# Mutating a minibinder against an antirestriction protein

The starting design is a 78-residue minibinder with three helices, modelled against an antirestriction protein from Pseudomonadota. All structures and outcomes here are computed, and none has been tested by experiment.

Target sequence, possibly a single domain: MSTPRLYVGTYAKYNSGSIKGAWLDLDDYSDKDAFLEACKELHKDEADPELMFQDFEGFPRSYYSESSVSEELFAWIALDEDDRQLLEVYRENVDSDADIDRARDAFMGKADTKAEFAAQYLDDTCAFDGVPDWVKNYFDYEAYARDMEHDGITFARHDGDLWVFSND

Starting design: QESALAAILRRFRNGDFRYFNSEGLLRALRYRMRRLRRRLRDSDSEDEEEGEVEEEAEEEEEEVEAVARAFREAEEAQ

The two are predicted to dock like this:
Amino acid sequence: MSTPRLYVGTYAKYNSGSIKGAWLDLDDYSDKDAFLEACKELHKDEADPELMFQDFEGFPRSYYSESSVSEELFAWIALDEDDRQLLEVYRENVDSDADIDRARDAFMGKADTKAEFAAQYLDDTCAFDGVPDWVKNYFDYEAYARDMEHDGITFARHDGDLWVFSND
Amino acid sequence: QESALAAILRRFRNGDFRYFNSEGLLRALRYRMRRLRRRLRDSDSEDEEEGEVEEEAEEEEEEVEAVARAFREAEEAQ
């Protein structure tokens, strides 16, 4: 994944036909205020620059507009790669407005198939303690997983993995 | 110590019975009963190994009957 960065110009320069500006690496700034201060320093030739974010890389497009960045962007920058991926999968499949705490609370794990997740869940909750293995061979894990899905479990395929979330 | 089949009975009473392939399980029970009966028939000789086979057969028969009872009880609760 590329380094998160924004190309920072001003409306005054853009309206005069100038592309003067610079890429700023968002990893260099602890919060929005520090970033905006650096943007103003970059354009200190203007007494009151109206910043224009003209391009971006390395983060979800929803975190900025042409004229603003969200506080949430810098919280996202602070996440490690595993948490960024978790949040992306959760937002795409469950709740597009969720934060990382919602995604972490909902996350149950990964599996190869829905049936395999159901089998692991039943074993982890001791559902078959004392049951002979030959009897378990007649259990329909796919049907159980289907009912799990109807009862508030979300199964989301992402990059070959099945990600599992509880909505309750 | 609780028997394996008492544990199965508890699972059926919790409503998980509908997730079992009952026809397949009944065929497996019948196969196990037939295999046990064949072993008992073939063990009518009087050597000591026959006593161990008979004891294993009795344990498996109890297991098979407990599963069959669990199916009947779950069906009647529907």

The binder's loop between helices 1 and 2 runs along the target's Tyr138, Phe139 and Asp140, making backbone hydrogen bonds. Helix 1 lies beside the target loop from Cys126 to Pro132, while helices 2 and 3 meet the target's Trp134.

Each candidate is made from the working design, the best so far, and compared with it. Mutations are always in the binder, and the residues they are said to contact are always the target's.

## 1. L5V, Y19P, E63D

Leu5 in helix 1 makes no lasting contact. Tyr19 in the loop rests against Phe139, Ala143, Tyr144 and Asp147, hydrogen-bonding to Asp147 and, backbone to backbone, to Asp140. Glu63 in helix 3 touches Pro132 and hydrogen-bonds to Trp134. Do these mutations tend to improve or spoil predicted binding?

Result: They spoil it badly, leaving no reliable pose. Proline lacks both tyrosine's aromatic ring and a backbone NH, making Y19P the likeliest cause, though it is not tested alone.

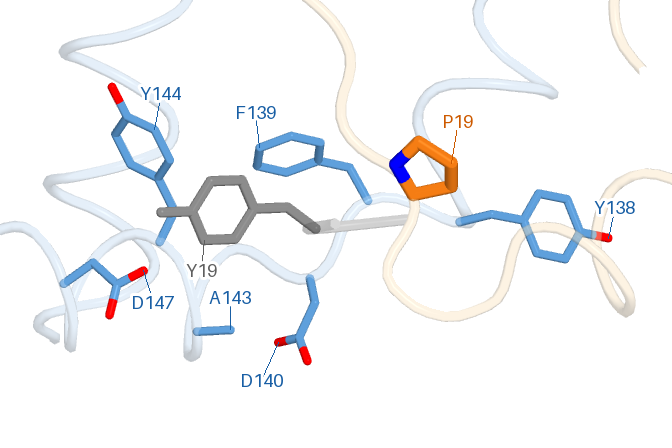
Y19P on the earlier pose near Phe139, Asp140, Tyr144 and Asp147, with the old side chain grey, the new one orange and target residues blue. These views use one predicted model apiece and draw its polar contacts as dashes; a bond that most other predictions lack is treated as absent in the text.

## 2. L25F, A28M, R32V

These sites line helix 2. Leu25, Ala28 and Arg32 all contact Trp134; the first two also meet Tyr138, and Leu25 reaches Val135. Does this candidate lose predicted affinity?

Result: Yes, a great deal, and its placement becomes uncertain. Larger side chains at 25 and 28 may crowd the target helix, or valine may serve poorly at 32.

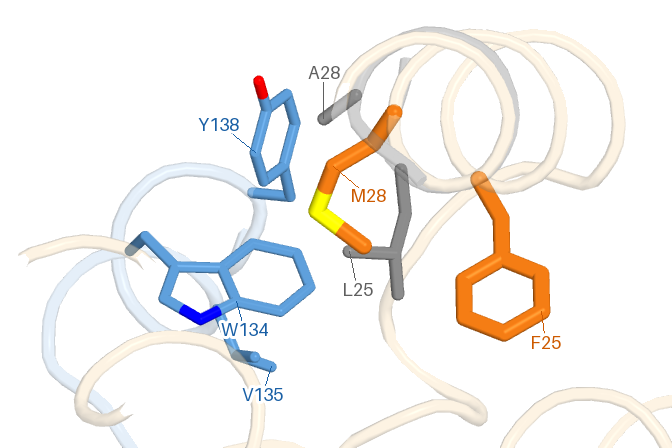
A28M and L25F on the earlier pose, beside Trp134, Val135 and Tyr138.

## 3. E63T

This mutation shortens Glu63, which touches Pro132 and hydrogen-bonds to Trp134. Would the candidate be expected to bind better or worse than the working design?

Result: Neither; about the same, so it is not kept. Thr63 has no stable contact with the target, which suggests that the glutamate's interactions are dispensable.

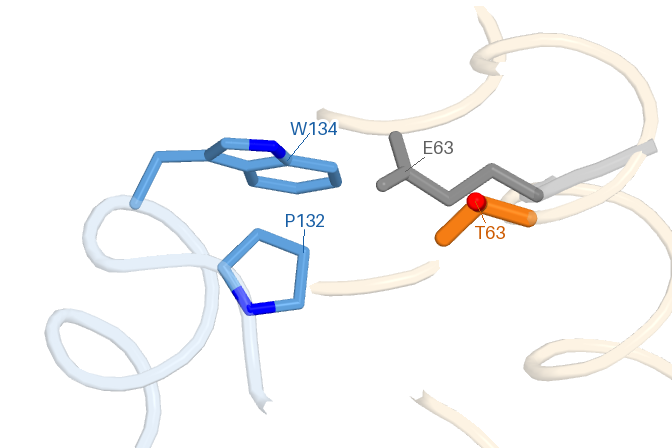
E63T beside Pro132 and Trp134.

## 4. R32V

Here the only change is to Arg32, which lies against Trp134 from helix 2. Does R32V render the binder less effective in the model?

Result: Yes, far less effective, with no dependable pose. Arginine's long, flexible side chain can lie along an indole ring, whereas valine is short, branched and less suited to a helix. This mutation could by itself account for the outcome of candidate 2.

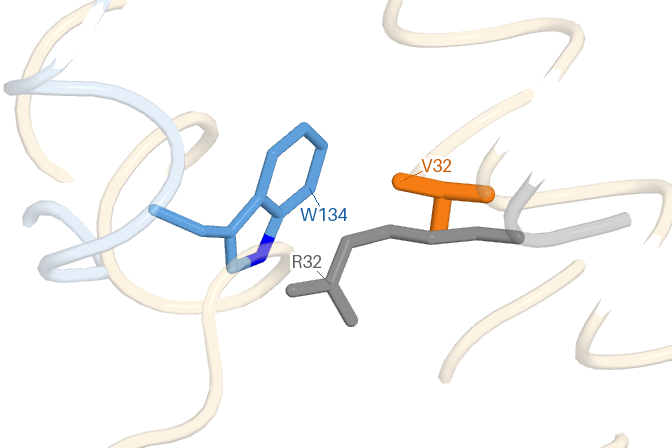
R32V on the earlier pose, beside Trp134.

## 5. I8L, F20M, L29M

Ile8 in helix 1 contacts Val131 and Pro132. Phe20 in the loop nestles among Val135, Tyr138 and Phe139, and Leu29 in helix 2 only brushes Trp134. Do these mutations favour or disfavour predicted binding?

Result: They strongly disfavour it, and the model cannot place the binder with confidence. All three remain hydrophobic, so shape probably matters, perhaps most where methionine replaces the flat ring of Phe20.

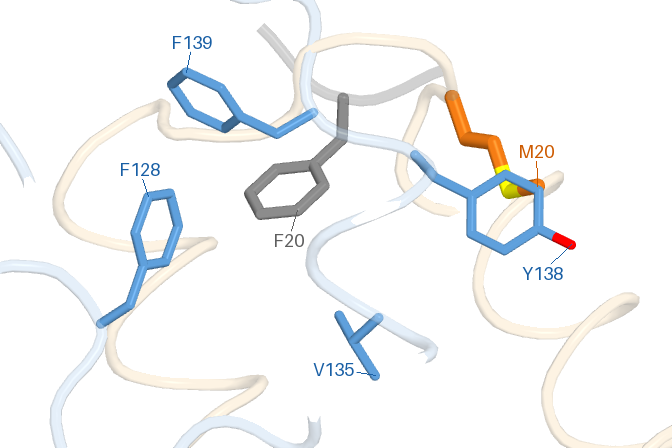
F20M on the earlier pose, among Phe128, Val135, Tyr138 and Phe139.

## 6. A4E, I8M, R18N

In helix 1, Ala4 grazes Gly130, Val131 and Pro132, while Ile8 sits against the latter two. Arg18 in the loop forms a salt bridge with Asp147. Is this set likely to improve or spoil modelled binding?

Result: It seems to do neither and is set aside. Glu4 skims Asp129 and Gly130, Met8 meets Phe128 and Val131, and Asn18 keeps no steady contact. The salt bridge appears optional, unless the other mutations compensate for its loss.

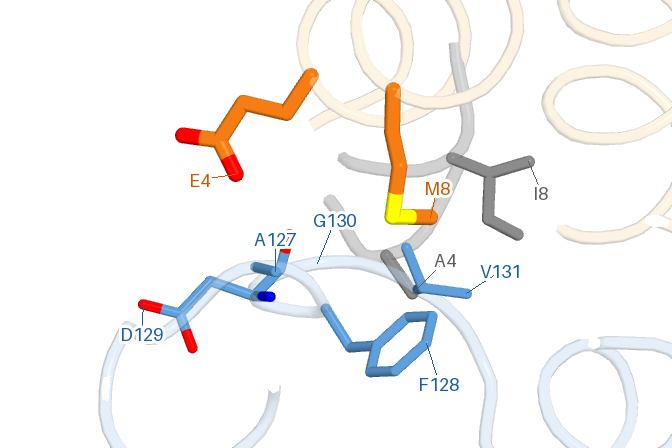
I8M and A4E beside Phe128, Asp129, Gly130 and Val131, with the old binder laid onto the new pose.

## 7. A7L, N21M, R32W

Ala7 in helix 1 lightly touches Asp129 and Gly130. Asn21 in the loop shares a backbone hydrogen bond with Tyr138, and Arg32 leans on Trp134. Is this candidate predicted to lose affinity?

Result: Yes, the loss is large, and no trustworthy pose emerges. Position 32 is already known to be sensitive. Asparagine also often stabilises turns and helix starts, so methionine might unsettle the backbone at 21.

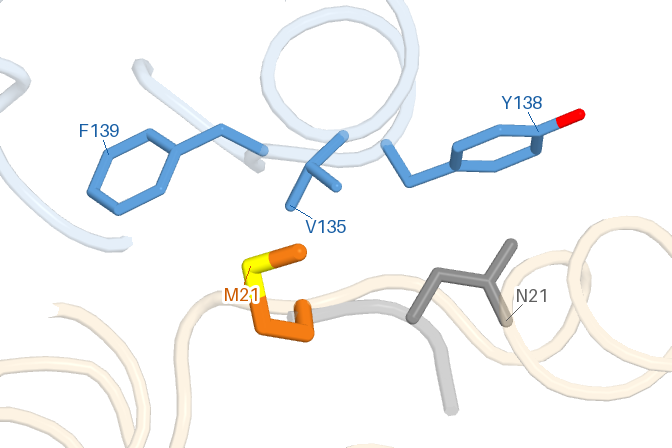
N21M beside Val135, Tyr138 and Phe139.

## 8. N21L, A28F, E63A

Asn21 pairs with the backbone of Tyr138, Ala28 sits close to Trp134 and Tyr138, and Glu63 contacts Pro132 and Trp134. Would this candidate bind better or worse in the model?

Result: Far worse, with its position unresolved. Since Glu63 can be replaced by threonine without harm, suspicion falls on losing Asn21 or on squeezing a phenyl ring into alanine's space.

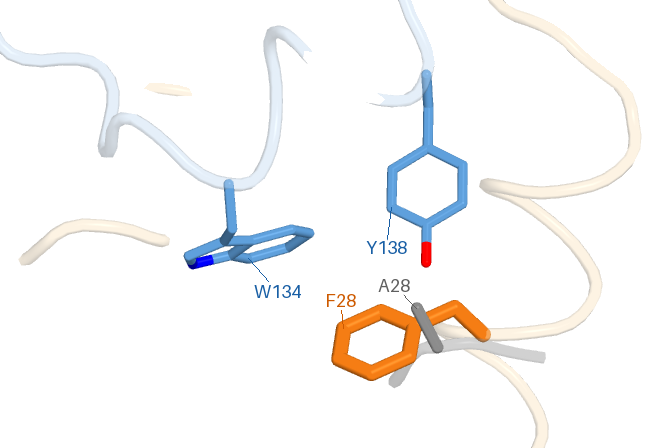
A28F beside Trp134 and Tyr138.

## 9. F20S

This mutation puts a small polar side chain in place of Phe20, the loop residue set among Val135, Tyr138 and Phe139. Does it make the binder less effective, as computed?

Result: Yes, much less, and no convincing pose remains. The single change shows that position 20 matters in its own right. Serine presumably leaves empty a hydrophobic hollow that the ring fills.

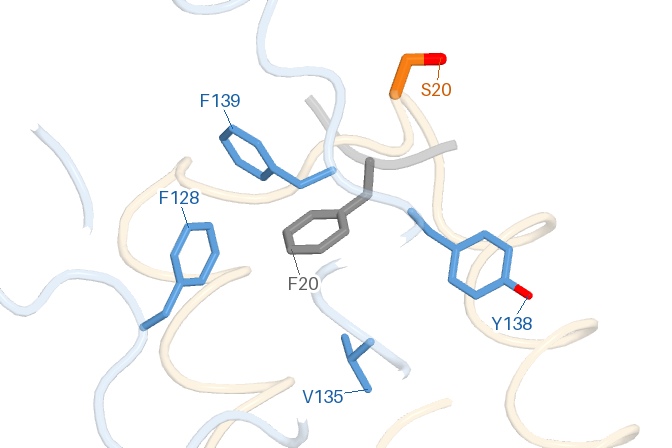
F20S on the earlier pose, among Phe128, Val135, Tyr138 and Phe139.

## 10. A7P, G24A, M33L

Ala7 has only glancing contact with Asp129 and Gly130. In helix 2, Gly24 just reaches Tyr138, and Met33 has no regular partner. Do the predictions favour or disfavour these mutations?

Result: Neither, it seems, and the starting design remains the working design. Pro7 settles against Gly130 and Ala24 against Tyr138, while Leu33 stays clear of the target. Ala28 loses touch with Trp134, so small gains and losses may cancel.

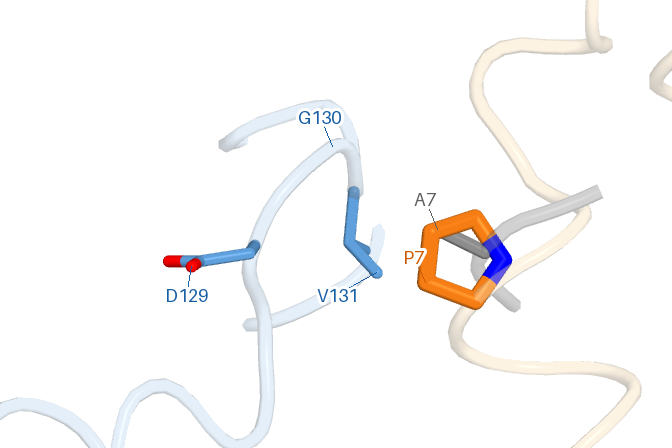
A7P beside Asp129, Gly130 and Val131.

## 11. I8L, Y19Q, E63D

Ile8 meets Val131 and Pro132, and Glu63 meets Pro132 and Trp134. Tyr19 spans Phe139, Ala143 and Tyr144, hydrogen-bonding to Asp140 and Asp147. Should we expect these mutations to improve or spoil binding?

Result: They spoil predicted binding, though less severely than candidate 1, and the pose is again uncertain. Glutamine keeps the backbone NH but cannot match the ring's packing surface. That may explain the decline, although I8L and E63D could contribute.

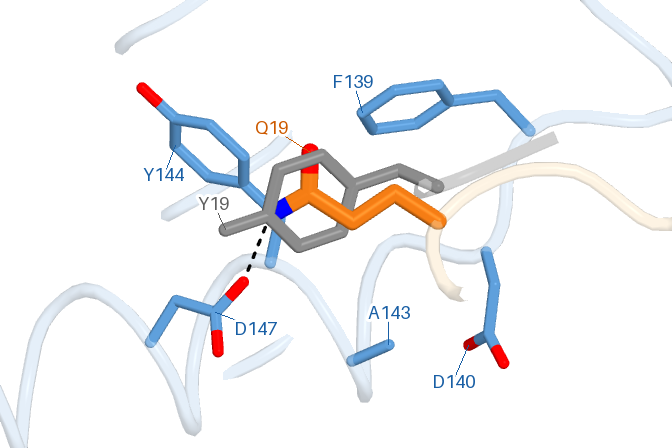
Y19Q beside Phe139, Asp140, Ala143, Tyr144 and Asp147.

## 12. A4G, F20R, E63P

Ala4 skirts the target loop from Gly130 to Pro132. Phe20 fills the space by Val135, Tyr138 and Phe139, and Glu63 reaches Pro132 and Trp134. Does the candidate lose computed affinity?

Result: Yes, heavily, and it cannot be reliably positioned. Arginine would bring a charge into a hydrophobic site, while glycine and proline may weaken helices 1 and 3.

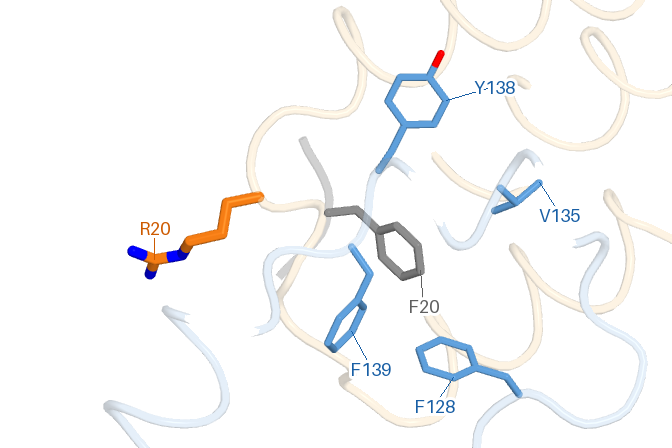
F20R on the earlier pose, among Phe128, Val135, Tyr138 and Phe139.

## 13. D16F

Asp16, in the binder's loop, makes only slight contact with Phe139. Would phenylalanine here be predicted to bind better or worse than the working design?

Result: Far better, and this candidate becomes the working design. Phe16 lies against Leu122, Ala127, Phe128 and Phe139. The ring probably covers a hydrophobic patch that the short, charged aspartate cannot use, and as the only mutation it earns the credit.

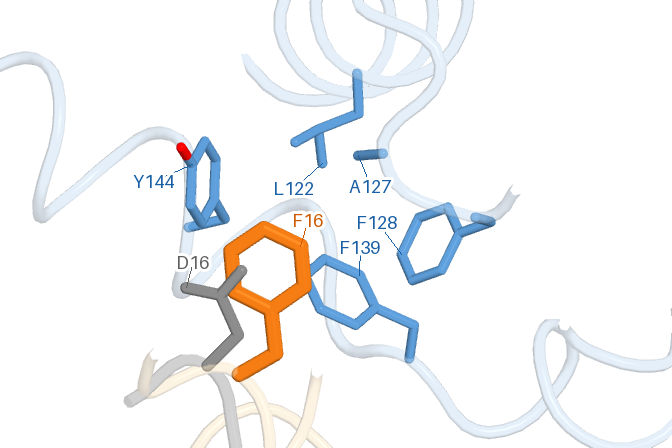
D16F among Leu122, Ala127, Phe128, Phe139 and Tyr144.

## 14. I8Y, Y19W, V67L

Each mutation enlarges a contact residue. Ile8 touches Val131 and Pro132, Tyr19 covers Phe139, Ala143, Tyr144 and Asp147, and Val67 in helix 3 meets Trp134 and Val135. Do they render the modelled binder less effective?

Result: Yes, far less effective. Trp19 retains tyrosine's contacts and hydrogen bonds, but Tyr8 meets only Val131, and Leu67 merely grazes Pro132 and Val135. Ala7 loses Gly130, Ala28 loses Trp134, and Arg11 loses its hydrogen bond to the Cys126 backbone. Extra bulk may be prising the helices away from the target.

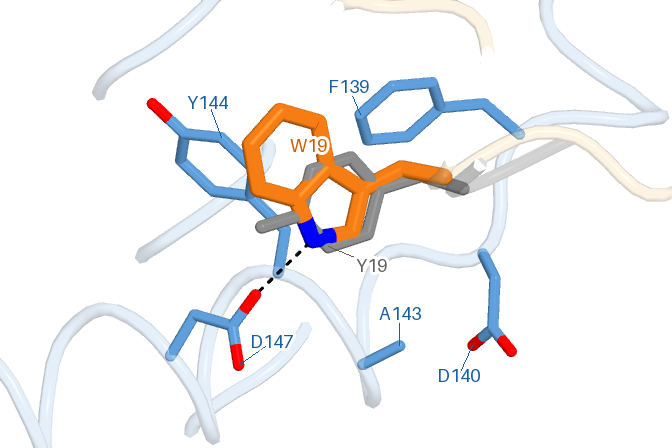
Y19W beside Phe139, Asp140, Ala143, Tyr144 and Asp147.

## 15. L29A, E49L, A66E

In the working design, Leu29 rests against Trp134. Glu49 and Ala66, both in helix 3, have no lasting target contact. Do these mutations favour or disfavour predicted binding?

Result: They favour it, and all three join the working design. Ala29 only brushes Trp134, and Leu49 and Glu66 remain off the interface. Val64 now reaches Trp134 and Phe71 reaches Val135. Meanwhile Ile8 loses Pro132, and the hydrogen bonds from Arg11 to Cys126 and Glu63 to Trp134 are absent. A smaller residue at 29 may let helix 3 move closer, but no mutation is isolated.

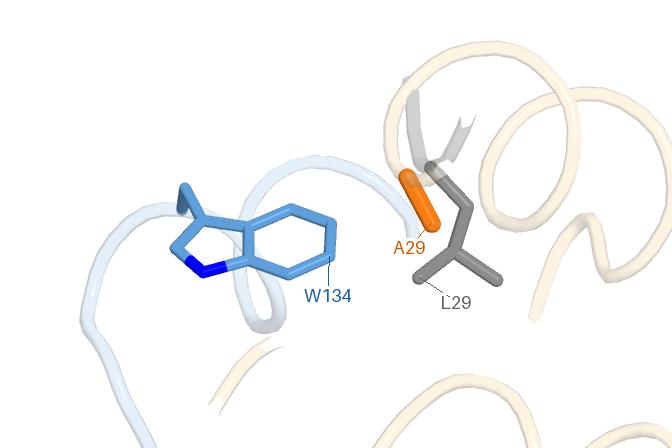
L29A beside Trp134.

## 16. R18Q, F20G, E63Y

Arg18 forms its salt bridge with Asp147, Phe20 contacts Val135, Tyr138 and Phe139, and Glu63 now touches just Pro132. Does this set tend to improve or spoil computed binding?

Result: It spoils it severely, leaving no credible pose. Positions 18 and 63 have tolerated other changes, so removing the ring at 20 is the likeliest cause, even with Phe16 present.

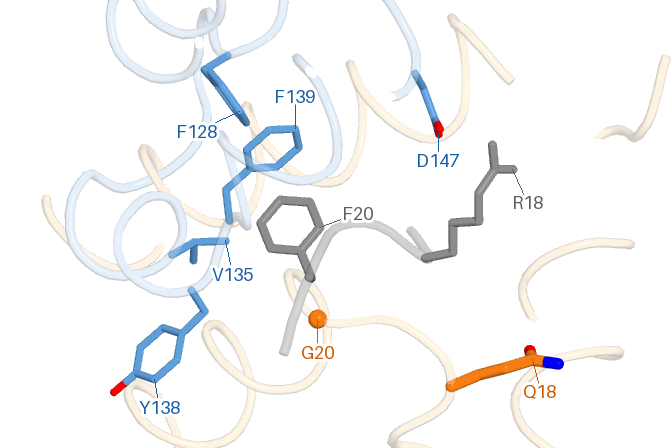
F20G and R18Q on the earlier pose, beside Phe128, Val135, Tyr138, Phe139 and Asp147.

## 17. R11A, E46G, E54R

Arg11 in helix 1, which originally hydrogen-bonded to the backbone of Cys126 and Ala127, no longer holds a steady contact. Neither does Glu46, in the loop before helix 3, or Glu54 within that helix. Is the candidate expected to lose affinity?

Result: No, it gains predicted affinity and becomes the working design. Ala11 fits against Phe128, while Gly46 and Arg54 make no stable contact. Ala7 gains Val131, Ile8 gains Val135, and Arg10 hydrogen-bonds to the Asp129 backbone. Trimming position 11 plausibly lets helix 1 sit closer, though the other two mutations may contribute.

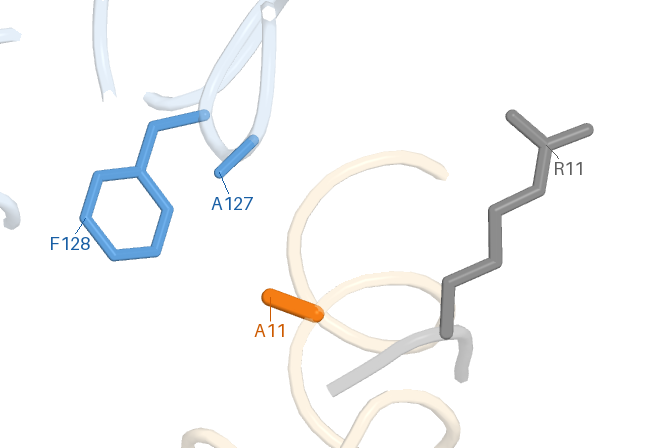
R11A beside Ala127 and Phe128.

## The final design

The best design carries D16F, L29A, E49L, A66E, R11A, E46G and E54R. It is predicted to bind far better than the start, with a confidently modelled interface.

Final sequence: QESALAAILRAFRNGFFRYFNSEGLLRAARYRMRRLRRRLRDSDSGDELEGEVREEAEEEEEEVEEVARAFREAEEAQ

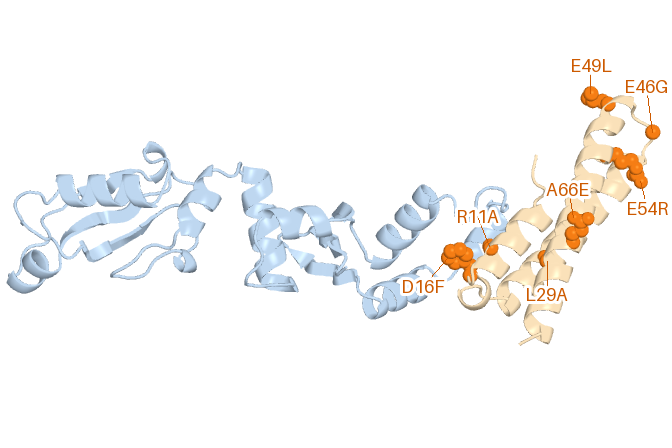
The final complex, with the target pale blue, the binder pale orange and side chains that differ from the start as orange spheres.

## What this target wants from a binder

The predictions favour an aromatic binder loop. Phe16 covers the target's Leu122, Ala127, Phe128, Phe139 and Tyr144, and Phe20 sits among Phe128, Val135, Tyr138 and Phe139; both are supported by single mutations. Binder Tyr19 and Asn21 supply backbone hydrogen bonds to the target's Asp140 and Tyr138, and seem worth keeping, though they are changed only in combinations.

Around the target's Trp134 and Val135, the predictions favour the binder's long Arg32, aliphatic Leu25, Val64 and Val67, small Ala28 and Ala29, and aromatic Phe71. Binder helix 1 fits the target loop with Ile8 and small residues such as Ala11. Apart from Arg32, these preferences rest on modelled contacts and grouped mutations. The polar contacts of binder Arg18 and Glu63 appear less important.

The predictions argue against losing the ring at binder position 19 or 20 and against valine at 32. More tentatively, they discourage added bulk at 8, 28 and 67, where the binder's helices already lie close to the target.